# Side-chain replacements in a minibinder against ZapA

The target is the cell division protein ZapA from Bacilli.

Target sequence: MQILCHPATPVIQSIVSLGGAFGVAEKNKVTVTIHNRTYTIVGNEPEEHVKLVARLVDEKMQEIYEANKHLDSTKLAVLTALNTMNDYIKLKEEHEELLKLLEEEK

Starting binder sequence: NNNDGATITIEIDVDEGTITVDVESEDPDPERLQRLKAEALVIAALIGILPAMSKPGEKAEKLAKAGMKNAMAALKKKQ

Predicted structure:
């Protein structure tokens, strides 16, 4: 599958700009709080991105918690992960079906 | 309660597709430590999956699979 990227696309410029954020070779340490527990996340992703991802996880866990208040934190985390993975698999299947339809139109 | 005597560090390497969890605790109870590690692995998998969902590609899929595999392995040891 070929990635369709034009030189003028904002995605290419964003990647270059992020790559120009010197110190990318060194790992970032970002502290986040998810469902009242603090984690130190070490990785190469920008701090703003890590905080956004952590916030999205926290929000999803809160939604599931409100519907299932009997769950302890471990079971809540597992259920959140299962729902997220299920959504990912469905999205991946939809993407593959779209690619198949595009090939058929040739 | 982030101050139950445990320090949880999650290292995510998107290029290698690896997730590593380190849990240090003042309470040496093995069952509690295993539960904390299992929970942290699930959280790590979630953190690794969300970037994959927004930026499709081979790296994203590799990271999501690695995180879920580690989380499932940790949960199965409790059974």
């Amino acid at each position: 599958m070929q990635i369709l990227c034009h030189p003028a696309t904002p995605v290419i410029q964003s990647i270059v700009s992020l790559g120009g954020a010197f110190g990318v070779a060194e790992k970032n340490k970002v502290t986040v709080t998810i469902h009242n527990r603090t984690y130190t996340i070490v990785g190469n992703e920008p701090e703003e991105h890590v905080k956004l991802v952590a916030r999205l996880v926290d929000e999803k866990m809160q939604e599931i918690y409100e519907a299932n208040k009997h769950l302890d934190s471990t079971k809540l985390a597992v259920l959140t992960a299962l729902n997220t993975m299920n959504d990912y698999i469905k999205l991946k299947e939809e993407h593959e079906e779209l690619l198949k339809l595009l090939e058929e139109e040739k | 309660n982030n101050n139950d005597g445990a320090t949880i560090t999650i290292e995510i390497d998107v290029d290698e597709g690896t997730i590593t969890v380190d849990v240090e605790s003042e309470d040496p109870d093995p069952e509690r430590l295993q539960r904390l590690k299992a929970e942290a692995l699930v959280i790590a998998a979630l953190i690794g999956i969300l970037p994959a969902m927004s930026k499709p590609g081979e790296k994203a899929e590799k990271l999501a699979k690695a995180g879920m595999k580690n989380a499932m392995a940790a949960l199965k040891k409790k059974q």

All structures and outcomes here are computational predictions, untested by experiment.

## 1. I47K

I47, in helix 1 of the binder, packs against target I41 and V53. With lysine here, the variant ranks worse than the starting design, which remains the running best. The lysine cannot be placed reliably, but a charge is probably unwelcome among these nonpolar side chains.

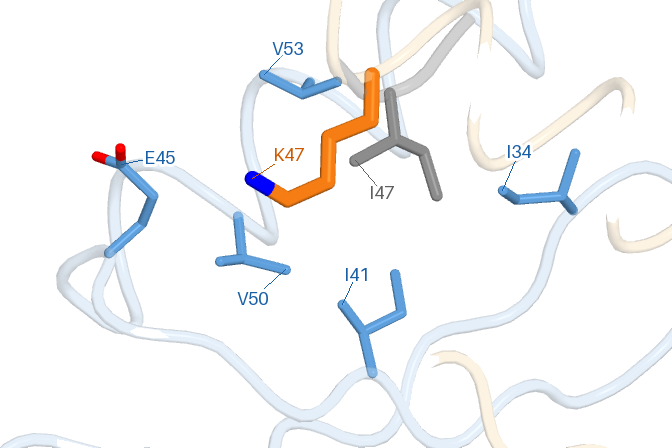
I47K near target I41 and V53, with the old side chain gray, the new one orange and target residues blue. Only one of the repeated predictions is pictured each time, with dashes for its possible hydrogen bonds; only those that persist from model to model count as bonds in the text.

## 2. N2R+E39S

Binder loop residue N2 lies against target R37, while E39 in helix 1 hydrogen-bonds to target S73 and packs against S73 and T74. The pair is predicted to be neutral. The binder shifts, its arginine finds no lasting partner and its serine only grazes those two residues, suggesting that the original contacts are dispensable.

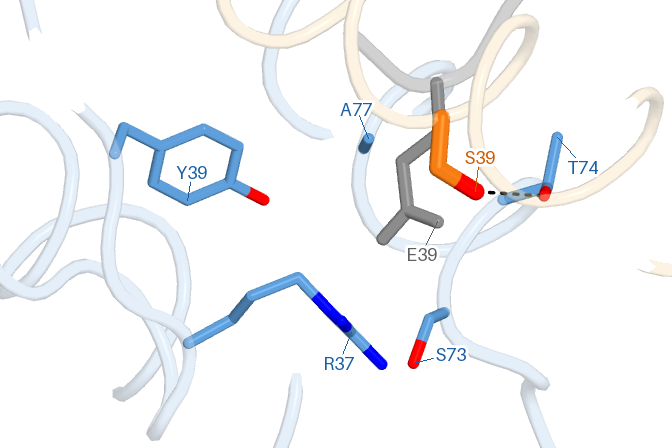
E39S beside target R37, S73 and T74.

## 3. I47V+L50I

In binder helix 1, I47 touches target I41 and V53, and L50 touches target V53 and V57. The variant ranks level with the running best. Of these partners, valine keeps only I41 and isoleucine only V53. The pose shifts, and new contacts, including a salt bridge from binder D13 to target K27, may offset the lost packing.

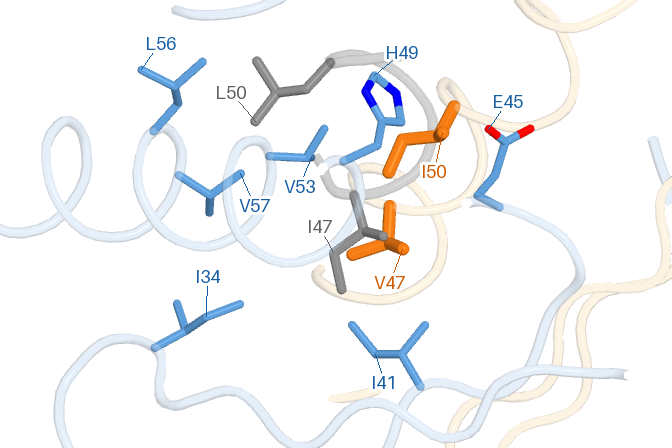
I47V+L50I with target I41, V53 and V57.

## 4. I12L+E61I

I12 in binder strand 1 pairs its backbone with that of target V42, whereas E61 in binder helix 2 has no consistent target contact. Predicted binding is essentially unchanged. Although the pose moves, leucine keeps the backbone hydrogen bond, which needs no particular side chain, and position 61 stays unengaged.

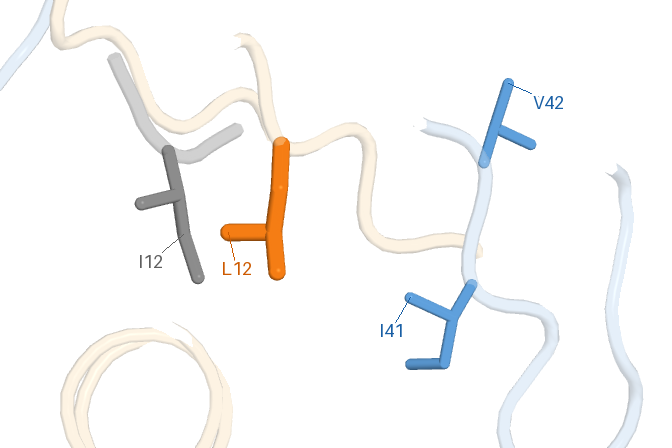
I12L next to target I41 and V42.

## 5. D15E

Binder D15 sits in a loop and makes no persistent contact with the target. Lengthening it to glutamate leaves the ranking about the same. The new side chain's placement is uncertain, so contacts offer no explanation.

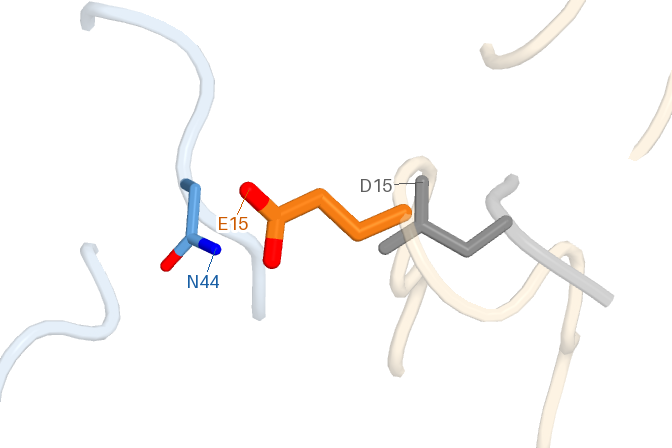
D15E near target N44.

## 6. P51I

P51 in binder helix 1 rests on target V53. The isoleucine variant is a far better predicted binder and becomes the running best. In a shifted pose, I51 packs against target E45, while binder N3 and V14 gain hydrogen bonds to target T38 and N44, respectively. Proline lacks a backbone amide hydrogen, so its removal may regularize the helix and let the binder seat better.

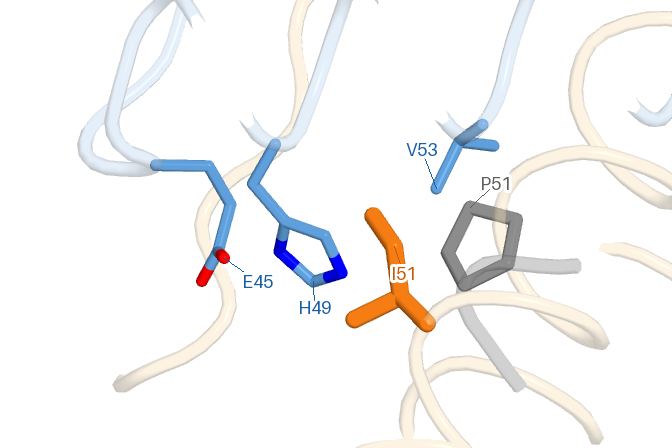
P51I with target E45, H49 and V53.

## 7. V42A+L46T

In binder helix 1, V42 contacts target A77 and V78, and L46 contacts target V57, T80, A81 and T84. Together the replacements are predicted to stabilize the complex, and both are carried forward. Alanine retains both partners; threonine keeps target V57 and T84 and hydrogen-bonds to the backbone of A81. Reduced bulk may improve the fit between helices, though this variant cannot separate the two contributions.

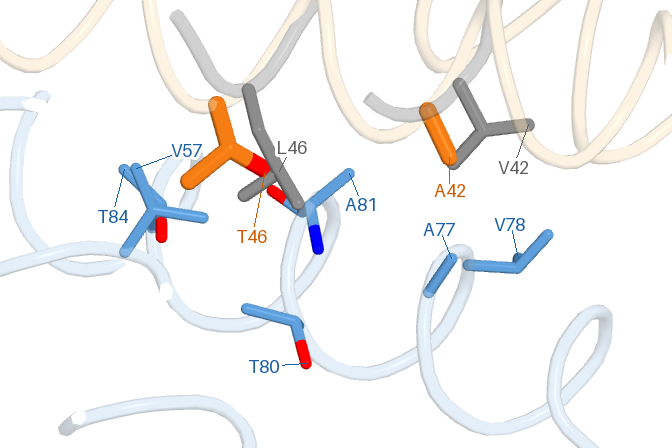
V42A+L46T facing target V57, A77, V78, A81 and T84.

## 8. N3S+M68I

Binder loop residue N3 packs against target T38 and hydrogen-bonds to its backbone, and M68 in helix 2 lies on target M85 and Y88. This variant ranks worse than the running best. Serine disengages, and isoleucine scarcely reaches target M85. Because binder N2 takes over the contacts with target T38, losing methionine's reach is the likelier cause, although neither replacement is tested alone.

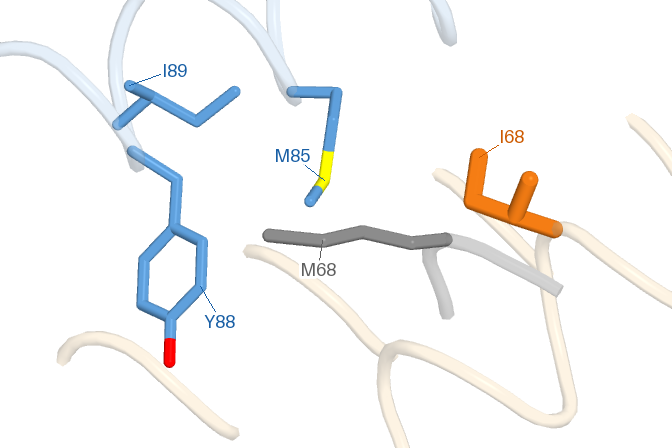
M68I beside target M85, Y88 and I89.

## 9. I12L+A42D

Binder I12 makes a backbone hydrogen bond to target V42, and binder A42 sits against target A77 and V78. The combination is predicted to be deleterious. Leucine keeps the bond and adds packing on target I41, while aspartate meets the same nonpolar pair as alanine. Since I12L is tolerated in variant 4, the cost probably comes from burying the carboxylate.

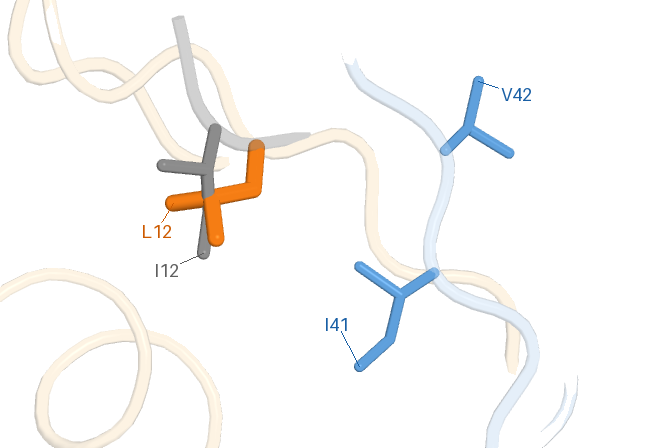
I12L alongside target I41 and V42.

## 10. A42I

Here binder A42, which touches target A77 and V78, is the only residue replaced. Isoleucine gives a poorer predicted binder. It touches the same pair, but binder I10 loses target I41 and binder R35 loses its backbone hydrogen bond to target T74. The site appears too tight for a large side chain, even a nonpolar one.

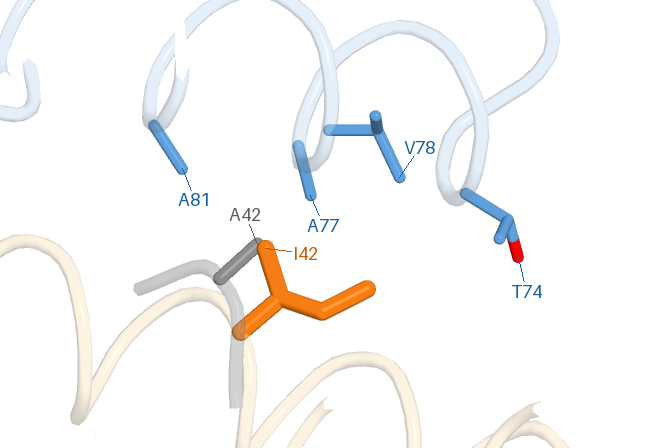
A42I among target T74, A77, V78 and A81.

## 11. K78L

K78 in binder helix 2 lies against target K75, bringing two positive charges together. Leucine ranks better, making this variant the running best. It packs against target T74, K75 and V78, and binder R35 gains a salt bridge to target D72. Relief of repulsion and added nonpolar contact probably both contribute.

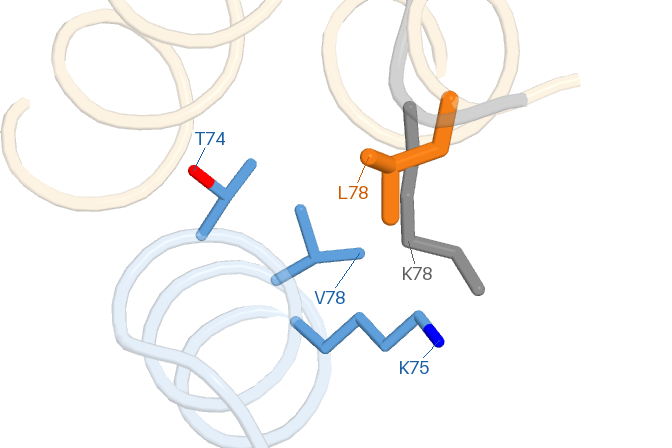
K78L with target T74, K75 and V78.

## 12. N1Q

The binder's terminal N1 only brushes target N36. Its replacement is predicted to be neutral. Glutamine makes similarly faint contact with target R37, as expected of a peripheral position.

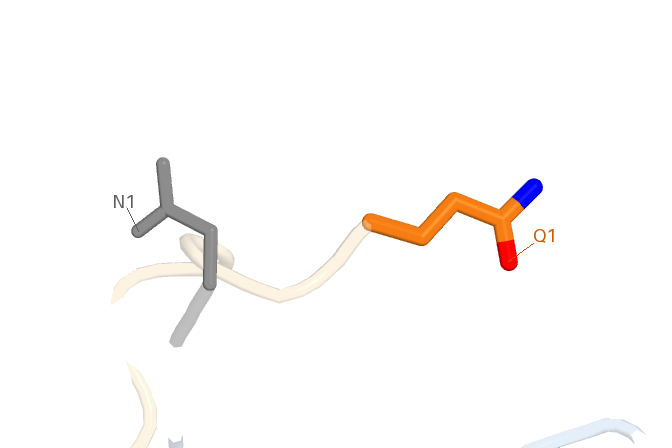
N1Q, with the old binder superimposed on the new pose and no target residue near enough to draw.

## 13. T9I

T9 in binder strand 1 lightly touches target T40 and V42. The ranking hardly moves with isoleucine. Those contacts remain marginal, so the extra nonpolar surface seems to go unused; elsewhere, binder L75 loses contact with target L82.

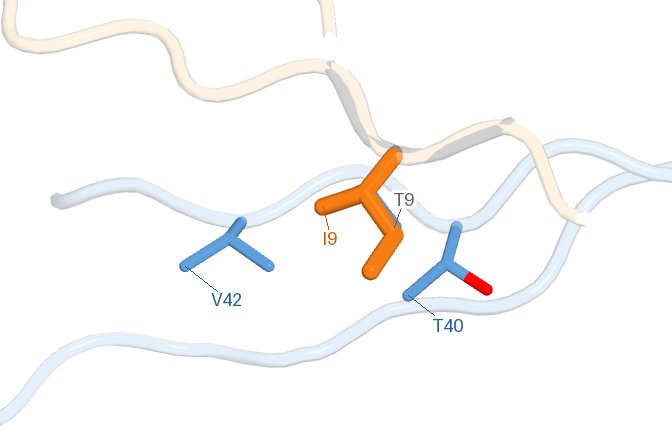
T9I near target T40 and V42.

## 14. N2S+R35D

Binder N2 shares a backbone hydrogen bond with target N36 and packs against target R37. R35, in binder helix 1, forms a salt bridge with target D72 and touches T74. The variant ranks about equal to the running best. Serine merely grazes target R37, and aspartate hydrogen-bonds through its backbone to target T74. The lost salt bridge apparently contributes little.

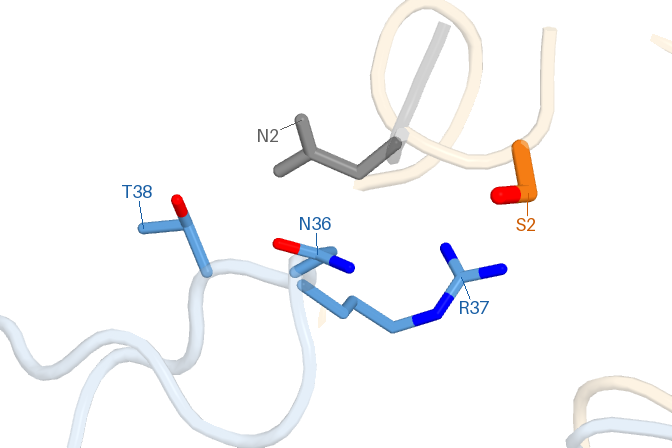
N2S beside target N36, R37 and T38.

## 15. E39A+L78K

Binder E39 forms a salt bridge with target R37 and hydrogen bonds with S73 and T74, while binder L78 covers target T74, K75 and V78. Replacing both is predicted to destabilize the complex strongly. Alanine retains only packing on target T74, and lysine makes no sustained contact. Given variant 11, losing the leucine's packing is a likely cause.

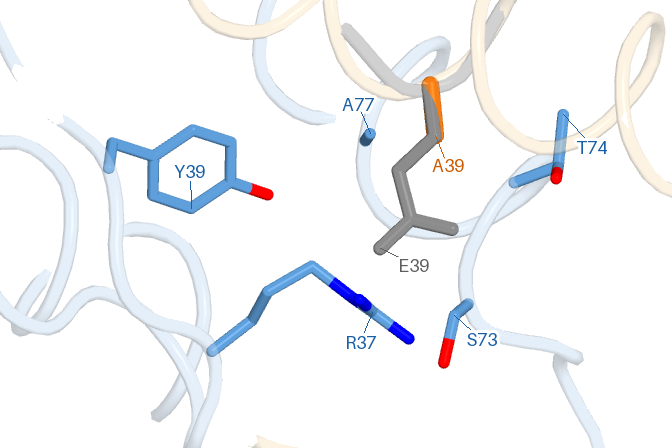
E39A with target R37, S73 and T74.

## 16. V14R

Binder loop residue V14 touches target E45 and hydrogen-bonds through its backbone to target N44. Arginine makes no appreciable difference to predicted binding. It preserves the hydrogen bond and forms a salt bridge with target E45, whose benefit may be cancelled by the cost of desolvating the charges.

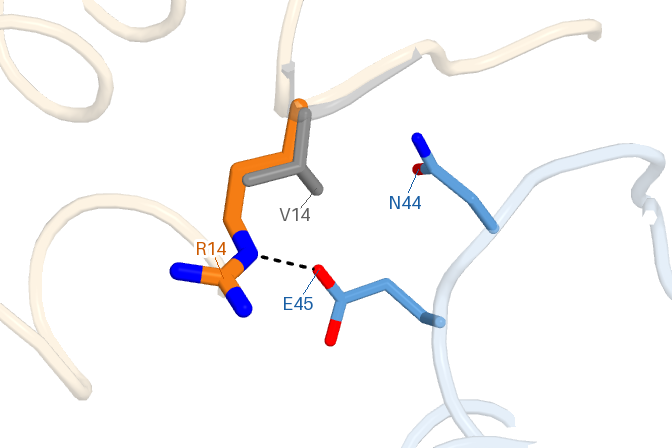
V14R next to target N44 and E45.

## 17. E39A

Binder E39, with its polar links to target R37, S73 and T74, is now replaced alone. The change is predicted to be neutral, although alanine keeps only packing on target T74. This agrees with variant 2 and points to L78K, alone or in combination, as the source of the large loss in variant 15.

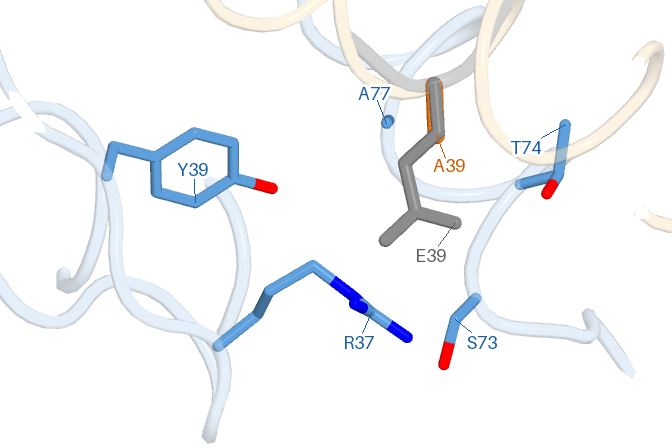
E39A near target R37, S73, T74 and A77.

## 18. S54T

S54 in binder helix 1 makes glancing contact with target H49. The threonine variant ranks alongside the running best. It packs more fully against the histidine, but one added methyl group is probably too little to matter.

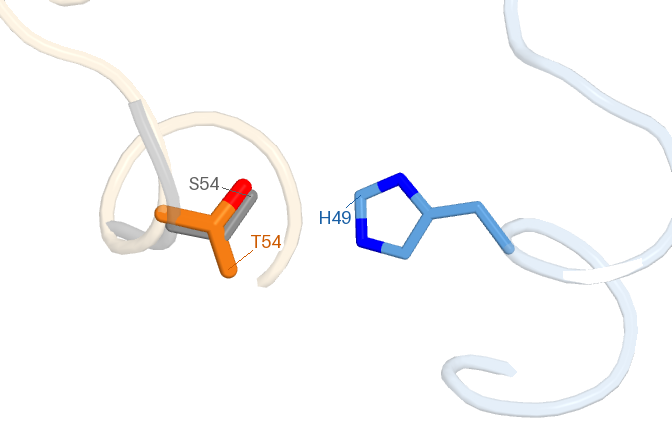
S54T beside target H49.

## 19. T46L

Binder T46, which contacts target V57 and T84, is returned to leucine. Predicted binding stays about the same. Leucine additionally reaches target T80 and A81, while binder M53 loses target D87. Either residue thus seems acceptable, suggesting that V42A drives the gain in variant 7, although the background now includes K78L.

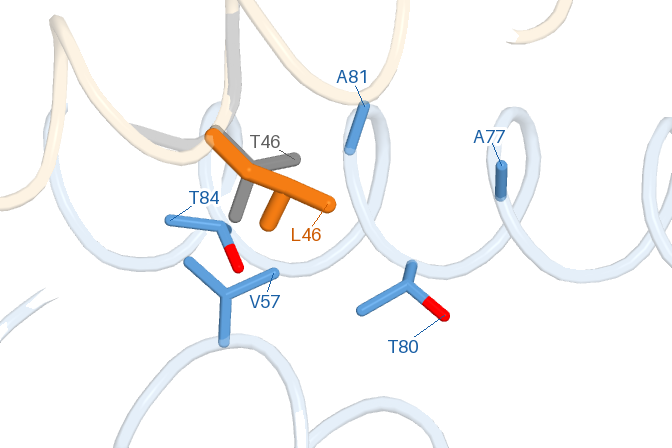
T46L with target V57, T80, A81 and T84.

## The best design and what the predictions favor

The overall best is variant 11, which carries V42A+L46T+P51I+K78L. It ranks far better than the start, and its interface is predicted with confidence.

Final binder sequence: NNNDGATITIEIDVDEGTITVDVESEDPDPERLQRLKAEALAIAATIGILIAMSKPGEKAEKLAKAGMKNAMAALKKLQ

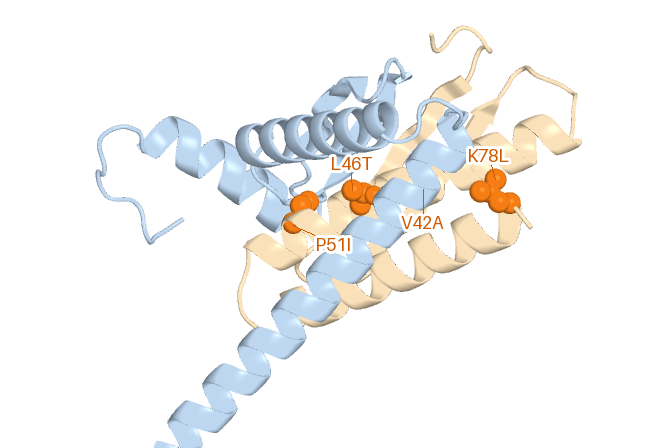
The final complex, with the target pale blue, the binder pale orange and side chains that differ from the start as orange spheres.

The modelled interface combines strand pairing with nonpolar helix packing. Binder I8, I10 and I12 make backbone hydrogen bonds to target T40 and V42. In binder helix 1, I43 packs against target I34, Y39 and M61, while I47, L50 and I51 surround target V53. Binder I49, M53 and M68 gather around target Y88.

The predictions favor isoleucine over proline at binder position 51, a small alanine at 42, and leucine at 78 opposite target K75 and V78. They also favor a nonpolar residue at 47 and probably a long methionine at 68, whereas 46 accepts threonine or leucine. Adding or removing salt bridges at 14, 35 or 39 changes little. The choices predicted to be unfavorable are proline at 51, lysine at 47 or 78, and bulk or, probably, negative charge at 42.